# A nanobody on a phospholipid transport protein

The nanobody covers a mostly helical surface of its target, the phospholipid transport system transporter-binding protein from Colwelliaceae. Leucines, alanines and a tryptophan form a hydrophobic patch there, with charged side chains nearby. The binder meets it with CDR3, CDR1 and some framework residues.

Target sequence, possibly one domain of the protein: MIKVQQTEQSAVFNGALTRATITRSFDKQYRKLVDQKAITLDLAKVSQIDTAGLAWILLLIELAASKDCDIKLVNLPDDLLKLAKLSAVADLLPIEHS

Starting nanobody: EVQLVESGGGVVQPGGSLRLSCAASGFGEPPKMFYWYRQAAGIERELIASISRSGTTKYVDSVKGRFTISRDNSENTMYLQMNSLRAEDTGLYYCASPAYDFENDDYPFFYWGQGTLVTVSS

Folding the sequences together gives this model.
Amino acid sequence: MIKVQQTEQSAVFNGALTRATITRSFDKQYRKLVDQKAITLDLAKVSQIDTAGLAWILLLIELAASKDCDIKLVNLPDDLLKLAKLSAVADLLPIEHS
Amino acid sequence: EVQLVESGGGVVQPGGSLRLSCAASGFGEPPKMFYWYRQAAGIERELIASISRSGTTKYVDSVKGRFTISRDNSENTMYLQMNSLRAEDTGLYYCASPAYDFENDDYPFFYWGQGTLVTVSS
Repeated sequence: MIKVQQTEQSAVFNGALTRATITRSFDKQYRKLVDQKAITLDLAKVSQIDTAGLAWILLLIELAASKDCDIKLVNLPDDLLKLAKLSAVADLLPIEHS
Repeated sequence: EVQLVESGGGVVQPGGSLRLSCAASGFGEPPKMFYWYRQAAGIERELIASISRSGTTKYVDSVKGRFTISRDNSENTMYLQMNSLRAEDTGLYYCASPAYDFENDDYPFFYWGQGTLVTVSS
């Protein structure tokens, strides 16, 4: 299960970001997060992520670039960062340290 | 099915050049991003260059000025021109891209090629 709570410049992801939750309906709804000048993805409450979840995040980052949307990631759980490093994609993530 | 296939690797002397290719198939549209990675023995795979569908490129410092990434969207093919090769460039070179597989799954995946070996030795 995954819930996304959107504010004006932020989206909080709560739950699993996996092949089971990254449906076409989910993607169609939340690709619109980058239809603005800037967005921060808050991942503190992401309890589970797999390579499908990472791929979705990477595709969203590329979509943001194509729309001139300034996208940043905050509060990455250690498990997510470890998965990104093991998958050799950590360098592709626009991580904001605060 | 989404597939990425690298070619063009081989043995070359220091200072030499090689041109790698990555053919993409099974994508419904040209990939939004293409990536080149390399992996030397005993080291983790590293990102070395990327190119967007519109042609925007990025490089890591160790290859800037020596490597040039390019793509042909009509052929769904990415290239890496490697000049002034050094012994430390030896490794297995992979192309990669995140994508949906239109034929098999409703979710995206980060796809990798099999790799093409580049050996720089005298």

All structures and effects on binding are computed, not measured. Numbering runs sequentially along each chain and follows no antibody scheme. Every edit is in the binder, and each variant is compared with its parent, the best design so far.

## The target's helical face

What follows from Y35L+P98Y, when binder Tyr35 in CDR1 rests on target Leu92 and binder Pro98 in CDR3 lies against target Leu58 and Leu59? The variant ranks worse, so the starting design remains the parent. No reliable pose emerges. Tyrosine may be too bulky for the proline's place, but the effects of the two edits cannot be separated.

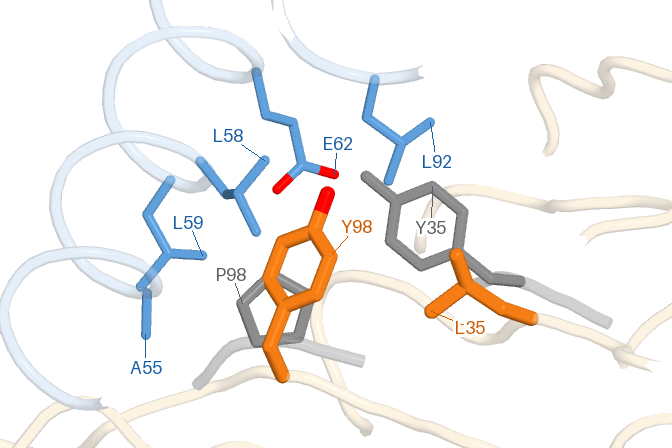
Y35L+P98Y near target Leu58, Leu59 and Leu92, with old side chains in gray, new ones in orange and target residues in blue. Here and below, any dashes link polar atoms that lie close in one sampled model; only those that persist from model to model count as bonds in the text.

Binder Phe109 in CDR3 only grazes target Thr51 and Ala55, so what does F109D do? Predicted binding is stronger, and this variant becomes the parent. Asp109 hydrogen-bonds to target Thr51, and binder Lys32 reaches target Leu59, although binder Tyr107 loses its hydrogen bond to target Arg19. The gain may come from the new bond, from removing an underused hydrophobic ring, or both.

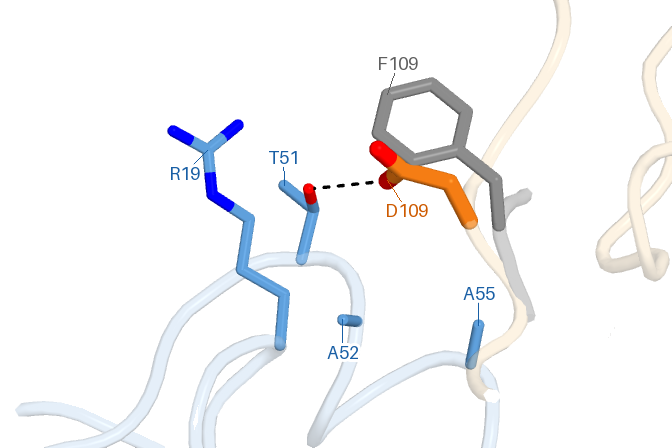
F109D beside target Arg19, Thr51, Ala52 and Ala55.

How does P98Q+A99L fare, given that binder Pro98 now sits on target Ala55 and Leu59, and binder Ala99 brushes that same leucine? It ranks far worse and is dropped. Its pose is too uncertain for contacts to be read, though two larger side chains could plausibly crowd this part of CDR3.

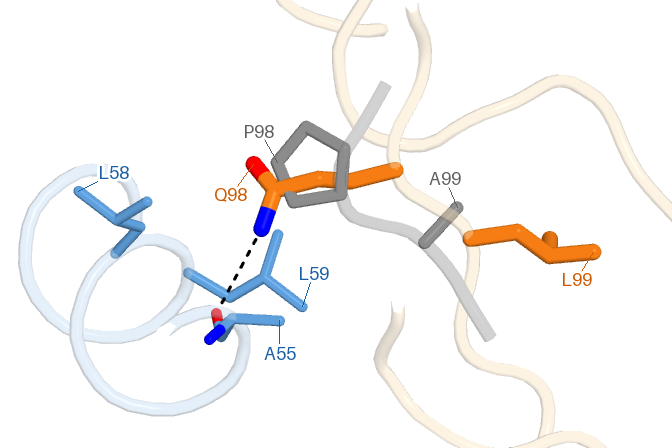
P98Q+A99L with target Ala55, Leu58 and Leu59.

Binder Tyr35 touches target Leu92, while binder Pro108 in CDR3 nestles against target Ala55, Trp56 and Leu59. What comes of Y35M+P108M? The ranking hardly moves, and the parent stays. Met108 keeps the proline's partners and adds target Ile22 and Ala52, and binder Asp109 forms a salt bridge with target Arg19. However, Met35 only skims target Val89 and Leu92, and the framework loses packing against target Ala88 and Leu92. Gains and losses may cancel.

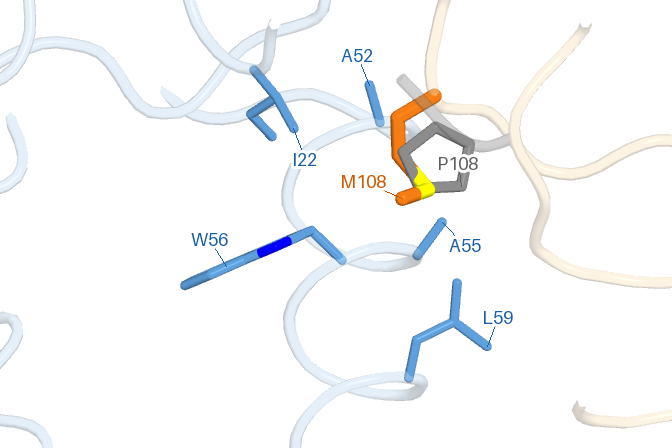
P108M among target Ile22, Ala52, Ala55, Trp56 and Leu59.

What about P98L+D106E, which replaces the binder proline on target Ala55 and Leu59, and a CDR3 aspartate lightly touching target Ile22, Thr23 and Arg24? Predicted binding is weaker, and neither edit is kept. Leu98 contacts target Ala55, Leu58 and Leu59, while Glu106 finds no lasting partner. Since hydrophobic contact survives, the cost may lie in losing proline's backbone constraint or in lengthening the acid.

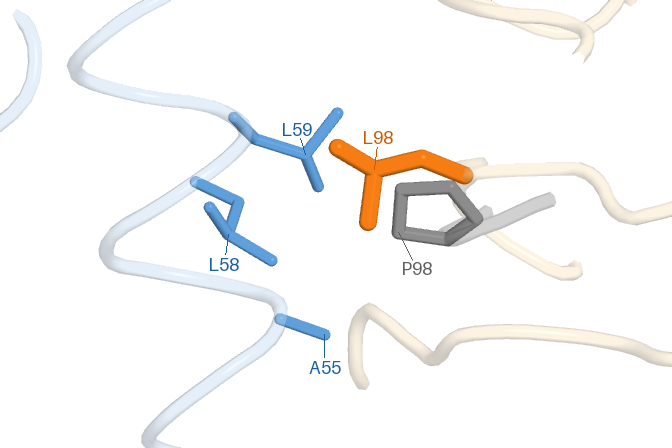
P98L against target Ala55, Leu58 and Leu59.

## Around target Arg19 and Trp56

Binder Tyr107 in CDR3 lies against target Arg19 and Ala52. How does Y107D compare with the parent? It ranks far worse and is discarded, with no dependable pose. An acid could in principle pair with the arginine, but the result suggests that the broad aromatic surface matters more here.

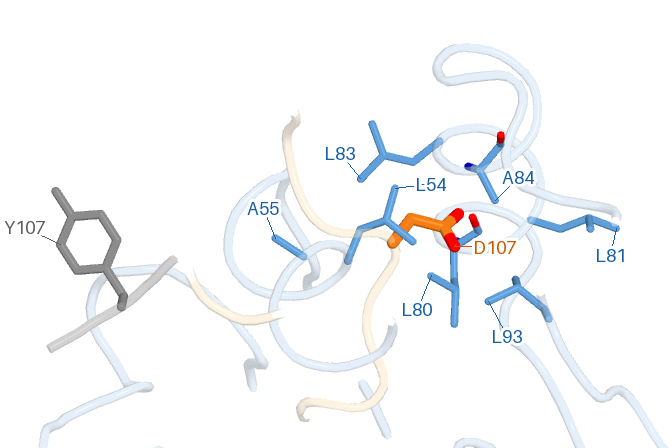
The Y107D variant overlaid on the parent's pose, with target residues including Leu54, Ala55, Leu80 and Leu83.

What happens with M33N+Y107Q, which changes that same tyrosine along with binder Met33, a CDR1 residue touching target Glu62? Predicted binding is much weaker, so the parent stands. The variant cannot be placed with confidence. This fits a need for the tyrosine ring, although losing Met33 may contribute.

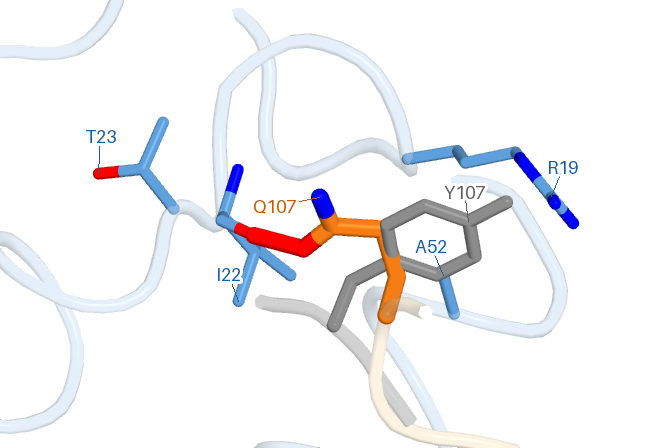
Y107Q near target Arg19, Ile22, Thr23 and Ala52.

How does P108Q alone affect the design, with binder Pro108 seated on target Ala55, Trp56 and Leu59? The variant ranks far worse and is set aside. Gln108 makes no persistent target contact, and binder Pro98 leaves target Leu59, though binder Phe102 picks up target Ile22 and Thr23. A polar amide probably suits this hydrophobic spot poorly, since burial would cost it its bonds to water.

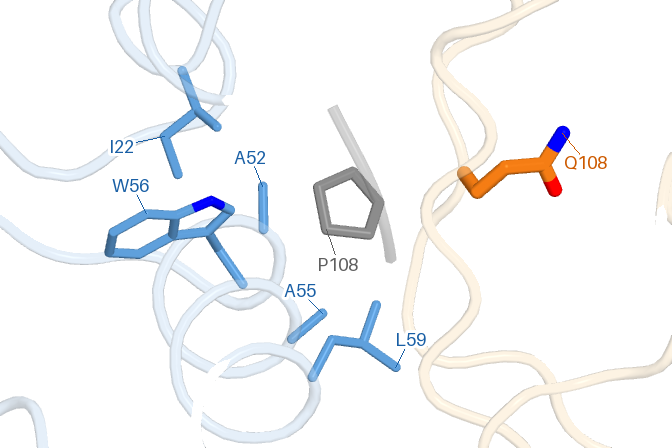
P108Q with target Ile22, Ala52, Ala55, Trp56 and Leu59.

Binder Tyr100 in CDR3 hydrogen-bonds to target Asp27 and touches target Leu59, while binder Asp109 bonds to target Thr51. Where does Y100W+D109Q land? It ranks far better, and both edits pass into the new parent. Trp100 spreads across target Ile22, Thr23, Arg24, Asp27 and Trp56, whereas Gln109 merely grazes target Ala55. In CDR1, Tyr35 gains a hydrogen bond to target Glu62, and Lys32 moves from target Leu59 to Glu62 and Leu63. The larger ring's reach is the likeliest explanation, but no variant isolates that edit.

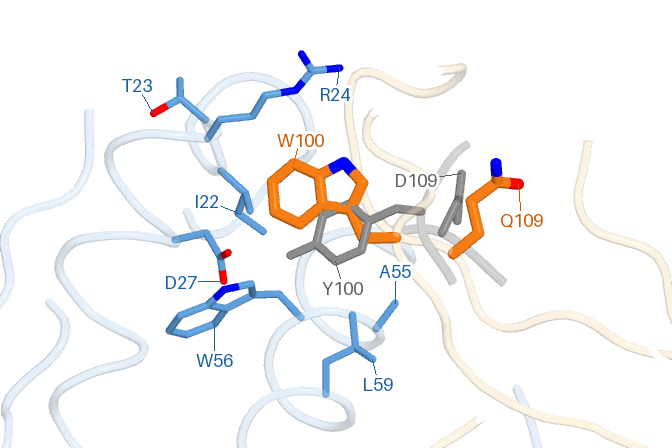
Y100W+D109Q with target Ile22, Thr23, Arg24, Asp27, Ala55 and Trp56.

## Around target Leu58 and Glu62

What is the effect of F110L, where binder Phe110 in CDR3 covers target Leu58, Val89 and Leu92? Predicted binding is weaker, and phenylalanine is retained. Leu110 makes only glancing contact with target Ala55, Ser87 and Val89, and the bond from binder Tyr35 to target Glu62 disappears. Leucine is hydrophobic too, but seems too small to span this patch.

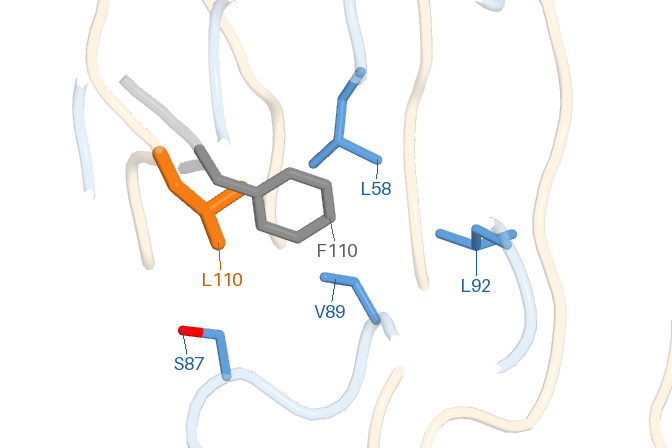
F110L beside target Leu58, Ser87, Val89 and Leu92.

In this parent, binder Pro98 meets target Leu58, Leu59 and Glu62, and binder Gln109 brushes target Ala55. How does P98I+Q109D do? It ranks worse and is not carried forward. Ile98 contacts target Ala55, Leu58 and Leu59, and Asp109 restores the bond to target Thr51, but binder Lys32 and Tyr35 lose their hold on target Glu62. Because aspartate was acceptable earlier, suspicion falls on replacing the proline, without proof.

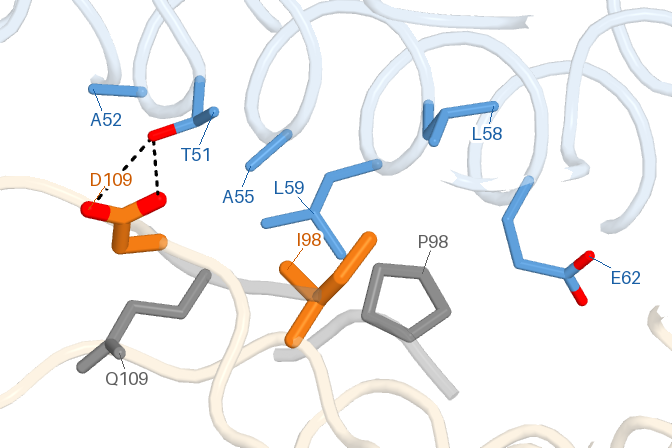
P98I+Q109D with target Thr51, Ala55, Leu58, Leu59 and Glu62.

Binder Thr56 in CDR2 has no regular contact with the target, so what does T56R bring? Predicted binding is much weaker, and the edit is dropped. Arg56 forms a salt bridge with target Glu62 and touches target Ala65 and Ser66, while binder Lys32 and Tyr35 give up their interactions with that glutamate. The arginine may compete for a partner that CDR1 already uses, so a new salt bridge need not be a net gain.

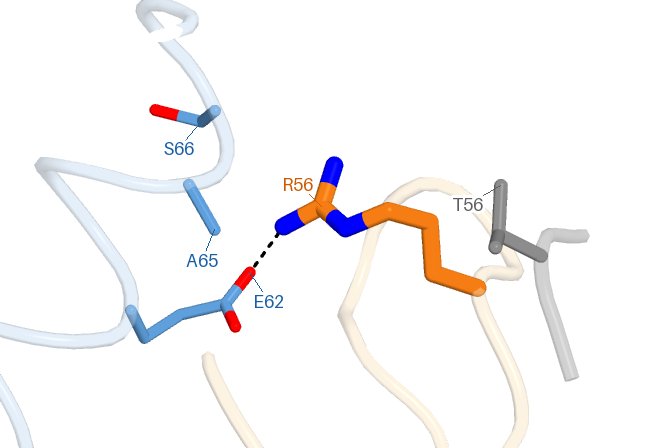
T56R near target Glu62, Ala65 and Ser66.

## The binder's CDR3 and CDR1 contacts

What results from P108F+Q109D, with binder Pro108 against target Ile22, Ala52, Ala55 and Trp56, and binder Gln109 just reaching target Ala55? This variant ranks far worse, leaving the parent in place. Phe108 keeps those partners and adds target Leu59. Asp109 makes a salt bridge with target Arg19 and hydrogen bonds to target Thr51 and the Ala52 backbone. Yet the pose shifts: binder Lys32 and Tyr35 lose target Glu62, and the lysine comes near the like charge of target Arg31. The rigid ring may be levering the binder out of position.

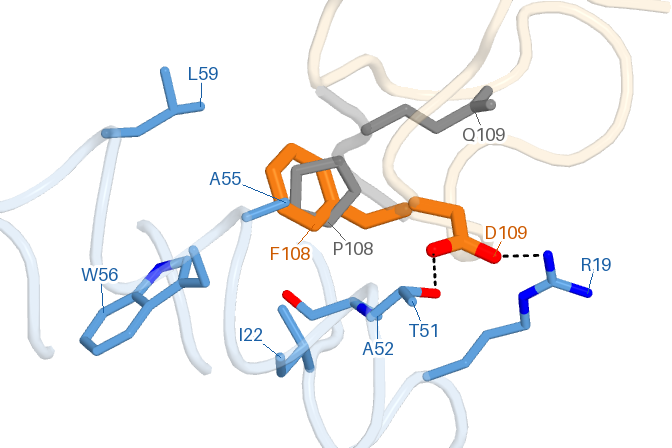
P108F+Q109D among target Arg19, Ile22, Thr51, Ala52, Trp56 and Leu59.

How does Q109M fare, replacing the binder glutamine that skims target Ala55? Predicted binding is essentially unchanged, and the parent is kept. Met109 touches that alanine just as lightly, and binder Phe102 loses a backbone hydrogen bond to target Arg24. Neither glutamine nor methionine appears to contribute much here.

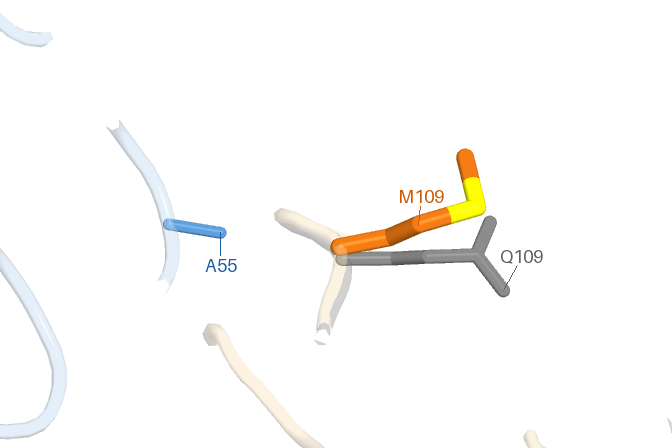
Q109M next to target Ala55.

Binder Tyr35 bonds to target Glu62 and rests on target Leu92, while binder Ala99 grazes target Leu59. What does Y35R+A99V do? It ranks far worse, and both edits are discarded. No trustworthy pose is available to explain why. Arginine may fail to replace the ring's packing, or valine may crowd CDR3.

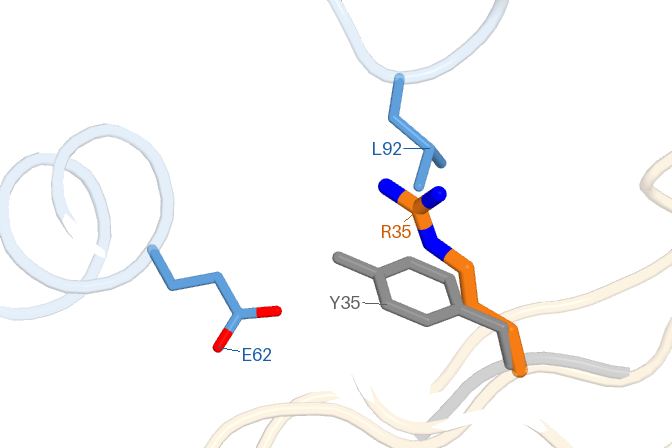
Y35R, with the variant overlaid on the parent's pose, near target Glu62 and Leu92.

What changes with F102L, given that binder Phe102 in CDR3 leans on target Arg24 and makes a backbone hydrogen bond to it? The variant ranks about level with the parent, which stays. Leu102 has no consistent target contact, and binder Asp105 also loses its backbone bond to that arginine. These interactions apparently add little.

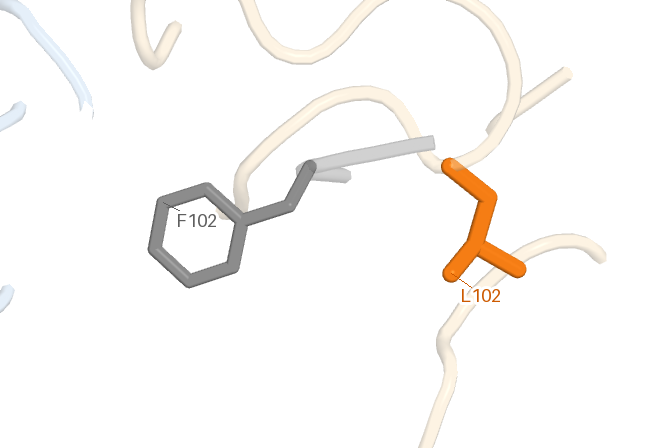
F102L, with the parent laid onto the variant's pose and no target residue near enough to draw.

## The whole interface

The best design overall carries Y100W+F109Q relative to the start, with position 109 having passed through aspartate. It ranks far better than the starting nanobody, and its interface is predicted with confidence.

Its sequence: EVQLVESGGGVVQPGGSLRLSCAASGFGEPPKMFYWYRQAAGIERELIASISRSGTTKYVDSVKGRFTISRDNSENTMYLQMNSLRAEDTGLYYCASPAWDFENDDYPQFYWGQGTLVTVSS

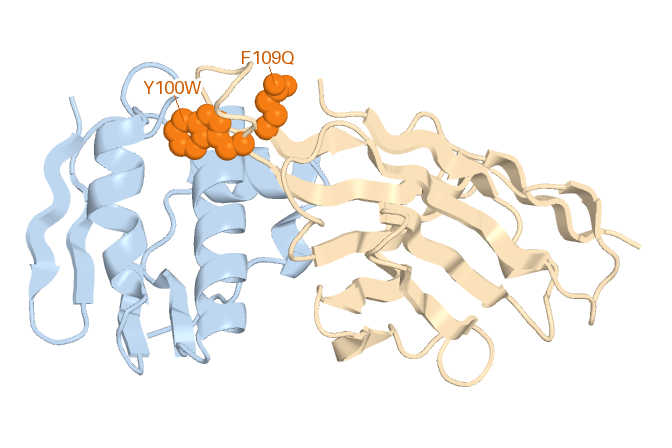
The final complex, with the target in pale blue, the binder in pale orange and the side chains changed by Y100W+F109Q as orange spheres.

The predictions favor a CDR3 that lays aromatic rings across this surface: Trp100 over target Ile22 to Arg24, Asp27 and Trp56; Tyr107 on target Arg19 and Ala52; and Phe110 on target Leu58, Val89 and Leu92. They also favor compact Pro98, Ala99 and Pro108 in the binder, although positions 98 and 99 change only in paired edits, and flexible methionine is tolerated at 108 in one pair. Binder Lys32, Met33 and Tyr35 gather around target Glu62, while framework residues cover target Ala88 and Leu92.

Binder positions 102 and 109 look more forgiving, with leucine accepted at the former and glutamine or methionine at the latter. The predictions argue against replacing binder Tyr107 with a smaller polar residue, shrinking Phe110, putting a polar or possibly a bulky aromatic side chain at 108, and adding a charge that disturbs CDR1's contacts with target Glu62.